Substitutions in a nanobody designed against a DUF861 domain-containing protein

The target was a DUF861 domain-containing protein from Pseudomonadota.

Target sequence: MAIENLKGAAAIPSDALEDRGTVDIPLSDPPCTLRGLTKAIVGRDDVQTGVWECSPGRFRRNNPHGEFMHFLSGECTFTSDEGEVLNIQGGDTLFFSPNTEGVWDVHTTVRKVYVLV

Starting nanobody, numbered sequentially along the chain: QVQLVESGGGLVQTGDSLRLSCAASGRTDRIYTMGWFRQAPGKERELVAAIIVSTGKTYYADFAKGRFTISRDNAKNMLYLRMSSLKPEDTAVYYCAAHVLHNGLDYYSTTRYWGQGTQVTVSS

Backbone model:
Amino acid sequence: MAIENLKGAAAIPSDALEDRGTVDIPLSDPPCTLRGLTKAIVGRDDVQTGVWECSPGRFRRNNPHGEFMHFLSGECTFTSDEGEVLNIQGGDTLFFSPNTEGVWDVHTTVRKVYVLV
Amino acid sequence: QVQLVESGGGLVQTGDSLRLSCAASGRTDRIYTMGWFRQAPGKERELVAAIIVSTGKTYYADFAKGRFTISRDNAKNMLYLRMSSLKPEDTAVYYCAAHVLHNGLDYYSTTRYWGQGTQVTVSS
């Protein structure tokens, strides 16, 4: 059995995270850029975890899986298609049910740890 | 490992309609989103329309709303853009794009693929 350790996730330099291009449905120009890393959990093909970092801007995203998120830094606003508005900052924890969809408005670069369930 | 081939561009007149097609091949079972982007000379590439493959839900840039329709034929792995009421400012190279899951279900780890583009020219 293995323990997956995301030691010092908030302190990882941005350039040590993998470049993941830009958001797929951008609503602003220039589009948000993404960096991150993914940690697989041995014996749990149905669970993914990692670090996600996103530059300022607006984009639309559908979250097909349930997702636990803990924001390490930055500020953003999520507006769901059903009208709920969340103002999010470092220290905030969210859980999205499957197929949560809406618009992200990233005000300062955000970083989060996440688990897809 | 996804190839995208666009077709259907050409020279048309203001007010005409045109349908663009994009054939996707390869690892198409991992496609998360597809979309159309365009790039006019001297401008940045911009989103025209997008579709979420799993739900079929569509999104449009403001300039496209009411004039353009994105659709996908899942069985044929074809993406379409029907453009109507075309204007000279719609002149651009139109690109098909797909975001493909790298690690099964992890949509935070995707690769974007582009087609080669198809030219649309709208004369007055």

All structures and binding outcomes here were predicted from modeled interfaces, not measured.

(1) The first mutant carried Y108M in CDR3. Binder Y108 lay against target W52, Y114 and L116 and hydrogen-bonded to N63, E67, K112 and, through its own backbone, R20. The mutant ranked lower than the starting design. Methionine still touched target W52, E67 and Y114 but formed no hydrogen bonds, suggesting that packing alone was insufficient in this partly charged pocket.

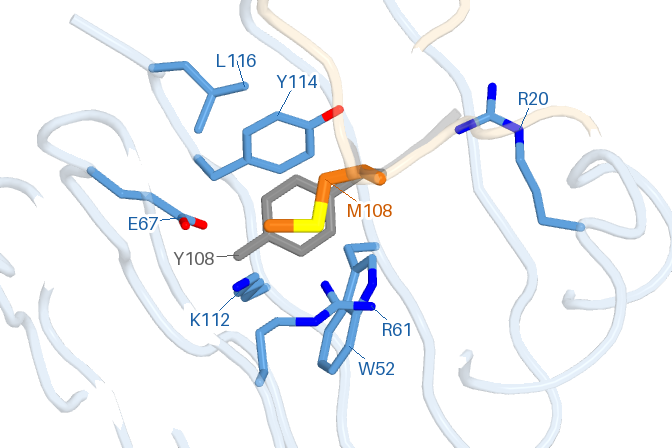
Y108M near target W52, E67 and Y114, with the old side chain gray, the new one orange and target residues blue. Throughout, dashed lines are the polar contacts of just the one model drawn; the description keeps to bonds found in a majority of the models.

(2) D106E lengthened a CDR3 aspartate that hydrogen-bonded to target T38 and Y114 and touched Q48 and L116. It ranked lower. Glutamate could not be placed reliably, but since the charge was conserved, its extra length may have been responsible.

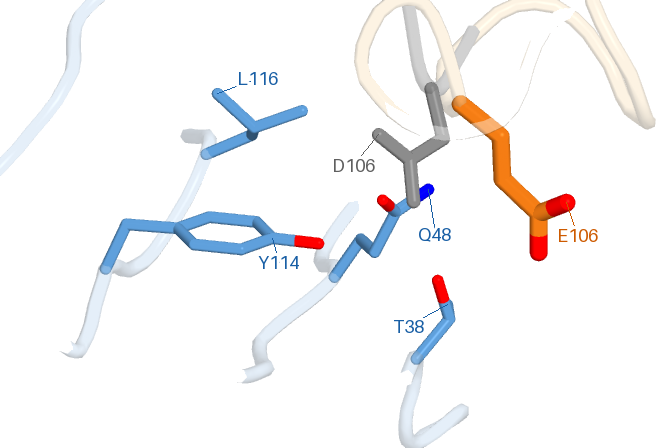
D106E with target T38, Q48, Y114 and L116.

(3) D106S removed the same carboxylate from beside target T38 and Y114, and also ranked lower. The modeled arrangement was uncertain; a short, neutral serine perhaps could not reproduce the aspartate's hydrogen bonds.

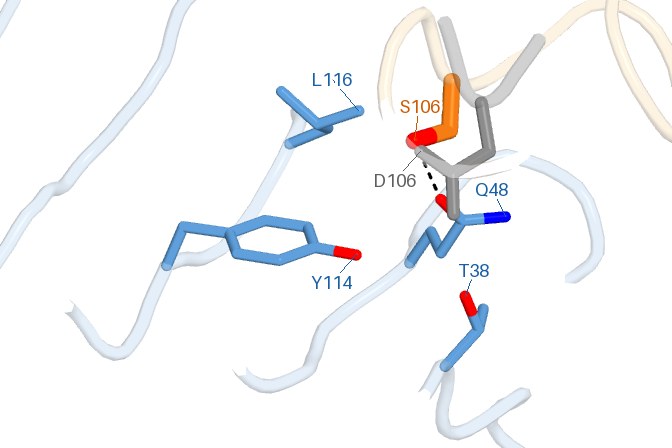
D106S with target T38, Q48, Y114 and L116.

(4) Y108V put a small, branched side chain in place of the tyrosine that reached target E67 and K112. The result was a lower rank. Valine touched only target W52 and Y114, and a new contact between binder Y32 and target N62 apparently did not offset the lost polar bonds.

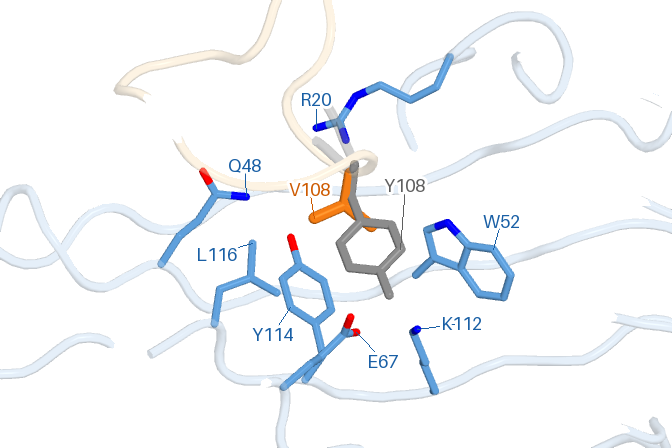
Y108V among target W52, E67, K112 and Y114.

(5) In CDR2, Y59R replaced a tyrosine that rested on target I25 and R60 and hydrogen-bonded to E101. This mutant ranked far lower. No dependable geometry emerged, although repulsion between the new arginine and target R60 was a plausible cause.

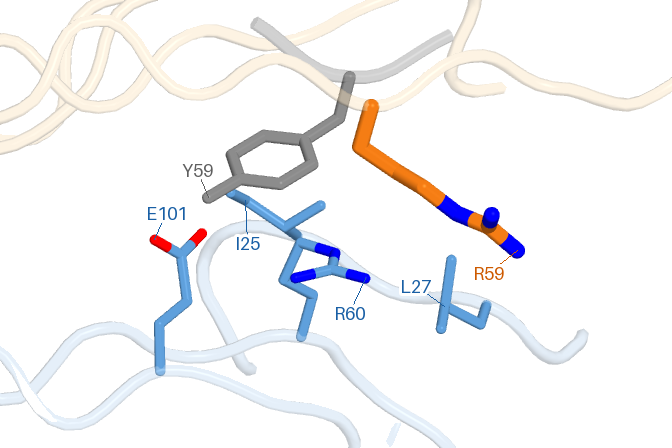
Y59R beside target I25, R60 and E101.

(6) N103T altered a CDR3 residue that only grazed target T38 and Q48. The rank was essentially unchanged, and the starting design remained the running best. Threonine merely brushed target Q48, consistent with a peripheral position. Elsewhere, binder Y59 gained contact with target L27 and lost its bond to E101.

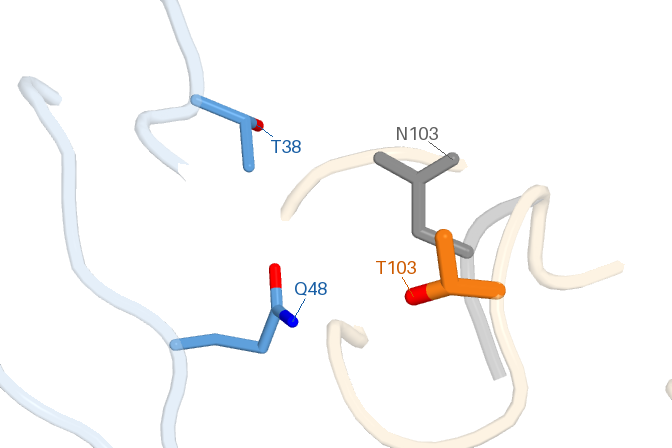
N103T near target T38 and Q48.

(7) Y108H exchanged the phenol bonded to target N63, E67 and K112 for an imidazole. The mutant ranked higher and became the running best. Histidine kept the backbone bond to target R20, hydrogen-bonded to W52, R61, E67 and K112, and still lay against Y114; binder Y107 also settled against target E67. The compact ring, whose nitrogens can donate or accept hydrogen bonds, probably matched this polar network better.

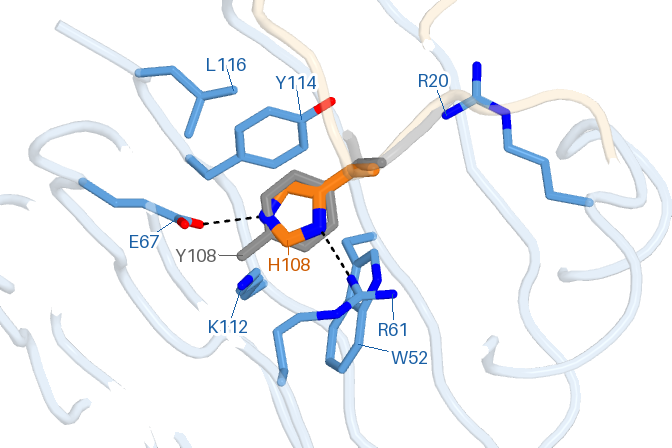
Y108H among target W52, R61, E67 and K112.

(8) S109Y, added to Y108H, enlarged a CDR3 serine that scarcely reached target R20 and T38. It ranked higher and was carried forward. Tyrosine lay across target E18, R20 and T38 and hydrogen-bonded to E18, so the gain likely came from covering surface that serine had left open.

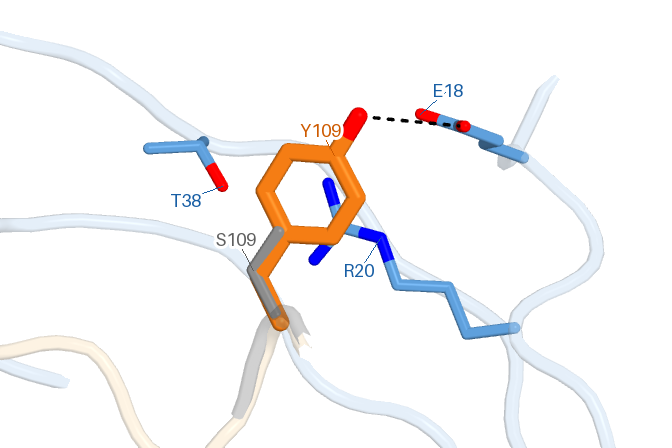
S109Y with target E18, R20 and T38.

(9) Y109F removed the hydroxyl from the tyrosine bonded to target E18. The mutant ranked about level with the running best and was not kept. Phenylalanine retained only the contact with target R20, suggesting that the ring mattered more than the hydrogen bond.

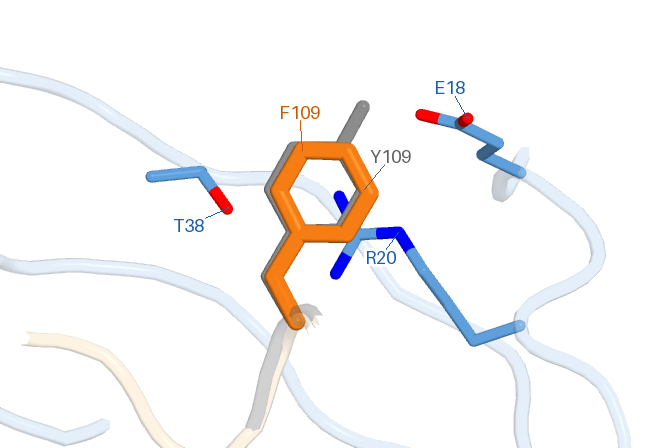
Y109F with target E18, R20 and T38.

(10) S54Y changed a CDR2 serine in marginal contact with target N62. The rank hardly moved, and serine was retained. Tyrosine reached target P64, but this single contact apparently added little.

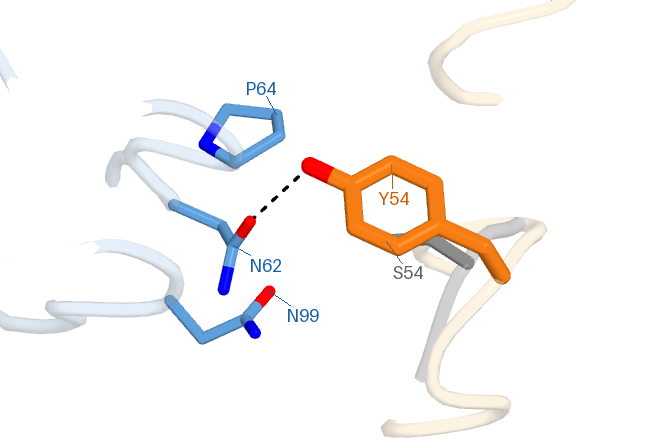
S54Y near target N62 and P64.

(11) Y59E substituted an acid for the ring contacting target I25, R60 and E101. It ranked about the same and was not adopted. Glutamate formed a salt bridge with target R60 and touched I25 and L27. Binder Y32 and T33 gained contacts while L105 and Y109 lost some, so gains and losses may have canceled. Its tolerance, compared with arginine, was consistent with the positive charge of target R60.

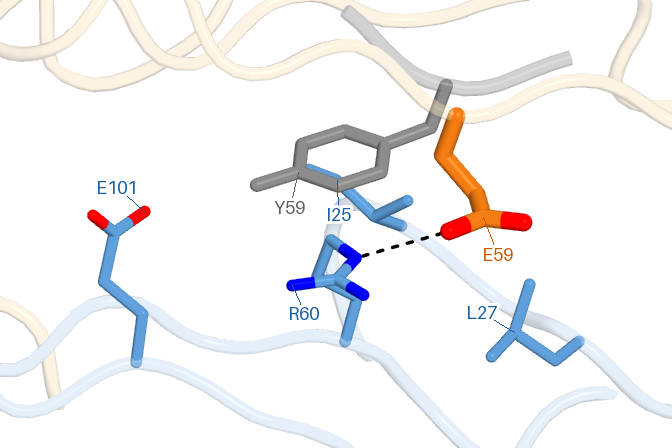
Y59E beside target I25, L27, R60 and E101.

(12) H108F replaced the histidine bonded to target W52, R61, E67 and K112 with a nonpolar ring. The mutant ranked far lower. Its structure was too uncertain to assign contacts, but phenylalanine has no side-chain donor or acceptor and presumably left the pocket's polar groups unsatisfied.

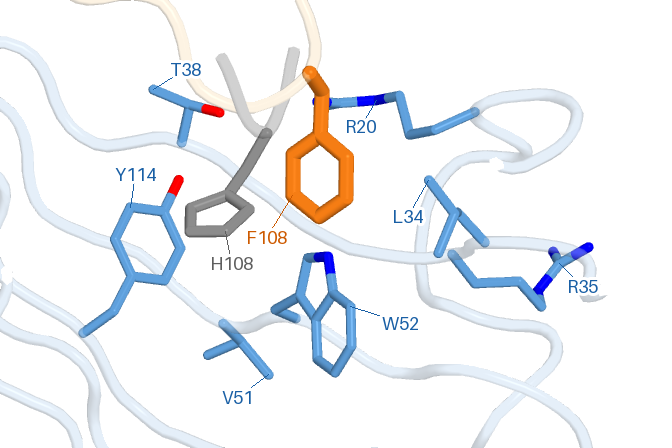
H108F with target R20, T38, W52 and Y114.

(13) In CDR1, T33A truncated a threonine that touched and hydrogen-bonded to target D24. A lower rank followed. Alanine made no persistent contact, and binder H108 lost its bonds to target W52 and R61, although binder Y32, Y59 and Y107 gained contacts. The threonine may therefore have helped align the wider interface.

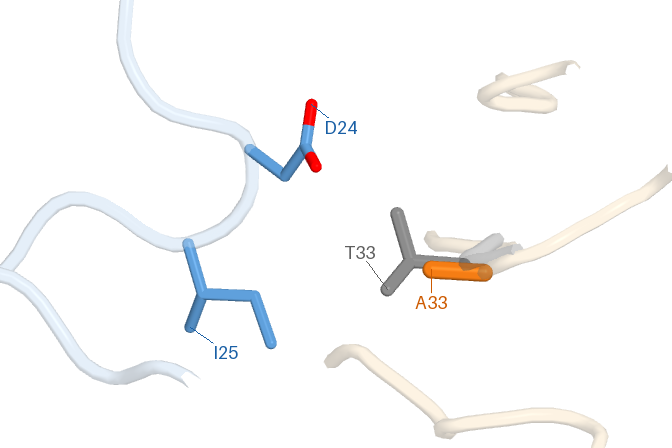
T33A near target D24 and I25.

(14) T33Y placed a much larger residue at the same site facing target D24. It ranked far lower. Tyrosine touched target D24 and I25 without the original hydrogen bond, while binder H99 gained one to target D24. Crowding was possible, but the contacts did not explain the size of the drop.

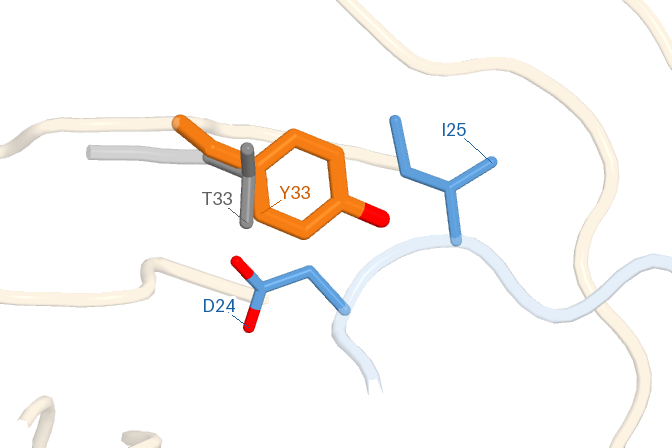
T33Y near target D24 and I25.

(15) Y109T shortened the side chain spanning target E18, R20 and T38. This mutant ranked lower than the running best. Threonine touched only target R20, and binder Y107 lost contact with target H65. Phenylalanine had also touched only R20 without penalty, so a broad ring probably covered the arginine better.

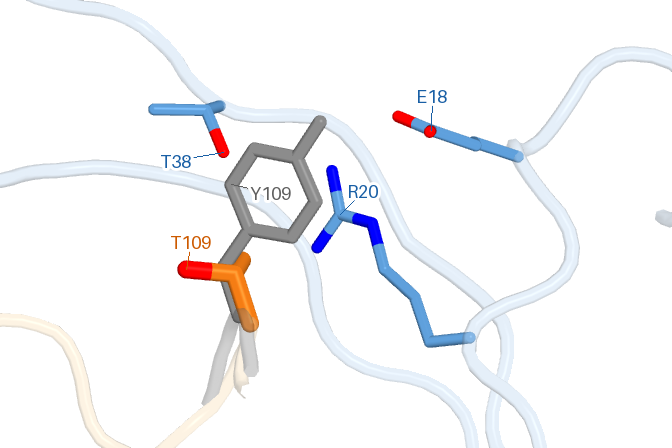
Y109T with target E18, R20 and T38.

(16) D106L introduced a hydrophobic residue where aspartate hydrogen-bonded to target Y114 and lay against Q48 and L116. The rank was far lower. Leucine only skimmed target Q48 and L116, and bonds from binder T33 to target D24 and from binder N103 to target Q48 disappeared. Together with the glutamate and serine mutants, this suggested a need for a short carboxylate.

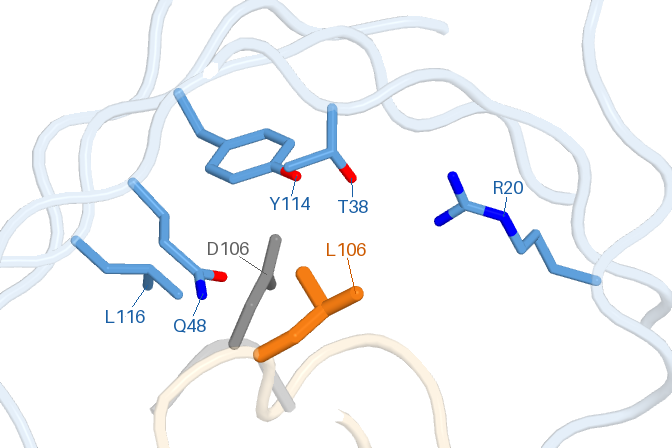
D106L with target T38, Q48, Y114 and L116.

(17) Y109W enlarged the ring lying over target E18, R20 and T38. It ranked comparably to the running best, which kept its tyrosine. Tryptophan covered target R20 and T38 without bonding to E18, again pointing to aromatic surface as the useful feature.

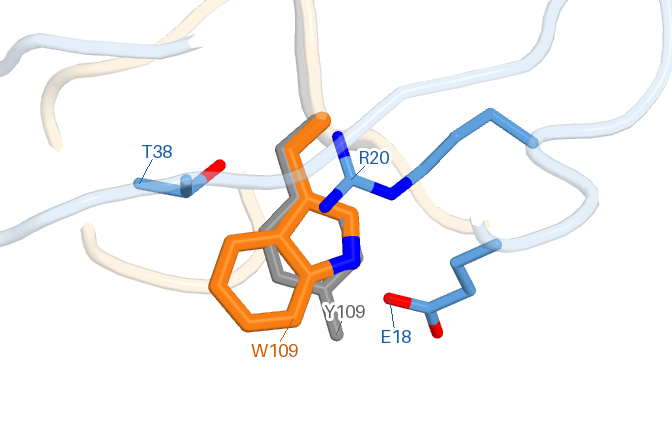
Y109W with target E18, R20 and T38.

(18) L105R replaced a CDR3 leucine that contacted target D46, Q48, H65 and L116. The mutant ranked higher and became the running best. Arginine hydrogen-bonded to target Q48, H65 and the backbone of D46, although binder N103 lost its bond to target Q48 and binder Y109 lost contact with target E18. A long hydrogen-bond donor probably suited this largely polar patch better than leucine.

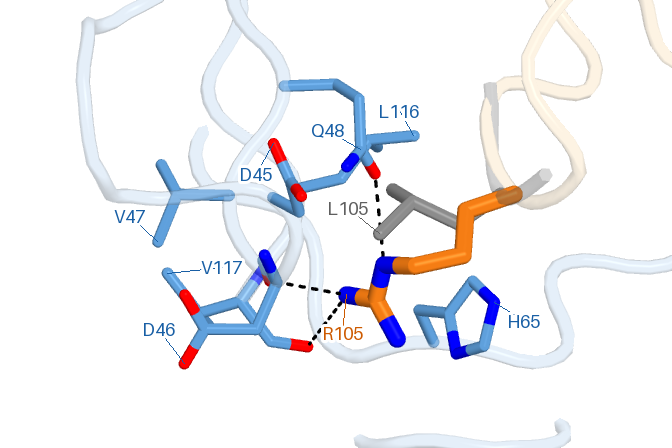
L105R among target D46, Q48, H65 and L116.

The best design overall, L105R+Y108H+S109Y, ranked far higher than the start and had a confidently predicted interface.

Final sequence: QVQLVESGGGLVQTGDSLRLSCAASGRTDRIYTMGWFRQAPGKERELVAAIIVSTGKTYYADFAKGRFTISRDNAKNMLYLRMSSLKPEDTAVYYCAAHVLHNGRDYHYTTRYWGQGTQVTVSS

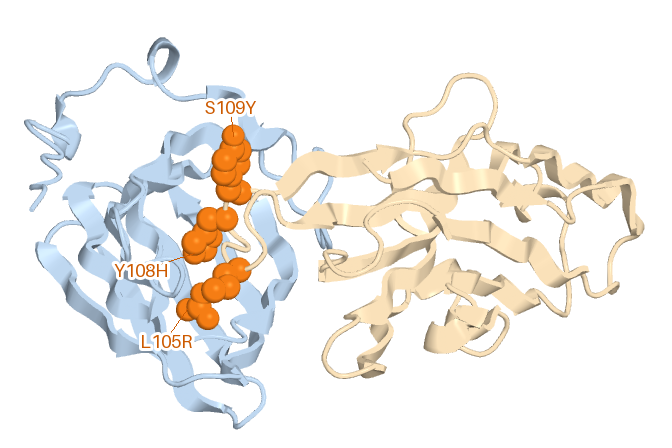
The final complex, with the target pale blue, the binder pale orange and the substituted side chains as orange spheres.

The predictions favored an interface carried mainly by binder CDR3 residues 105 to 109. Arginine at 105 supplied hydrogen bonds to target D46, Q48 and H65, and aspartate at 106 bonded to target Y114. Binder Y107, which was never varied, lay along target N63, P64 and H65 and bonded to E67. Position 108 favored a hydrogen-bonding ring, histidine above tyrosine, facing target W52, R61, E67 and K112. At 109, tyrosine, phenylalanine and tryptophan served about equally over target R20.

Outside CDR3, the models favored a small, polar threonine at binder position 33, opposite target D24, and accepted tyrosine or glutamate at 59, beside target I25. They disfavored nonpolar residues at 108, longer or uncharged replacements at 106, small side chains at 109, truncation or bulk at 33, and a positive charge at 59 near target R60.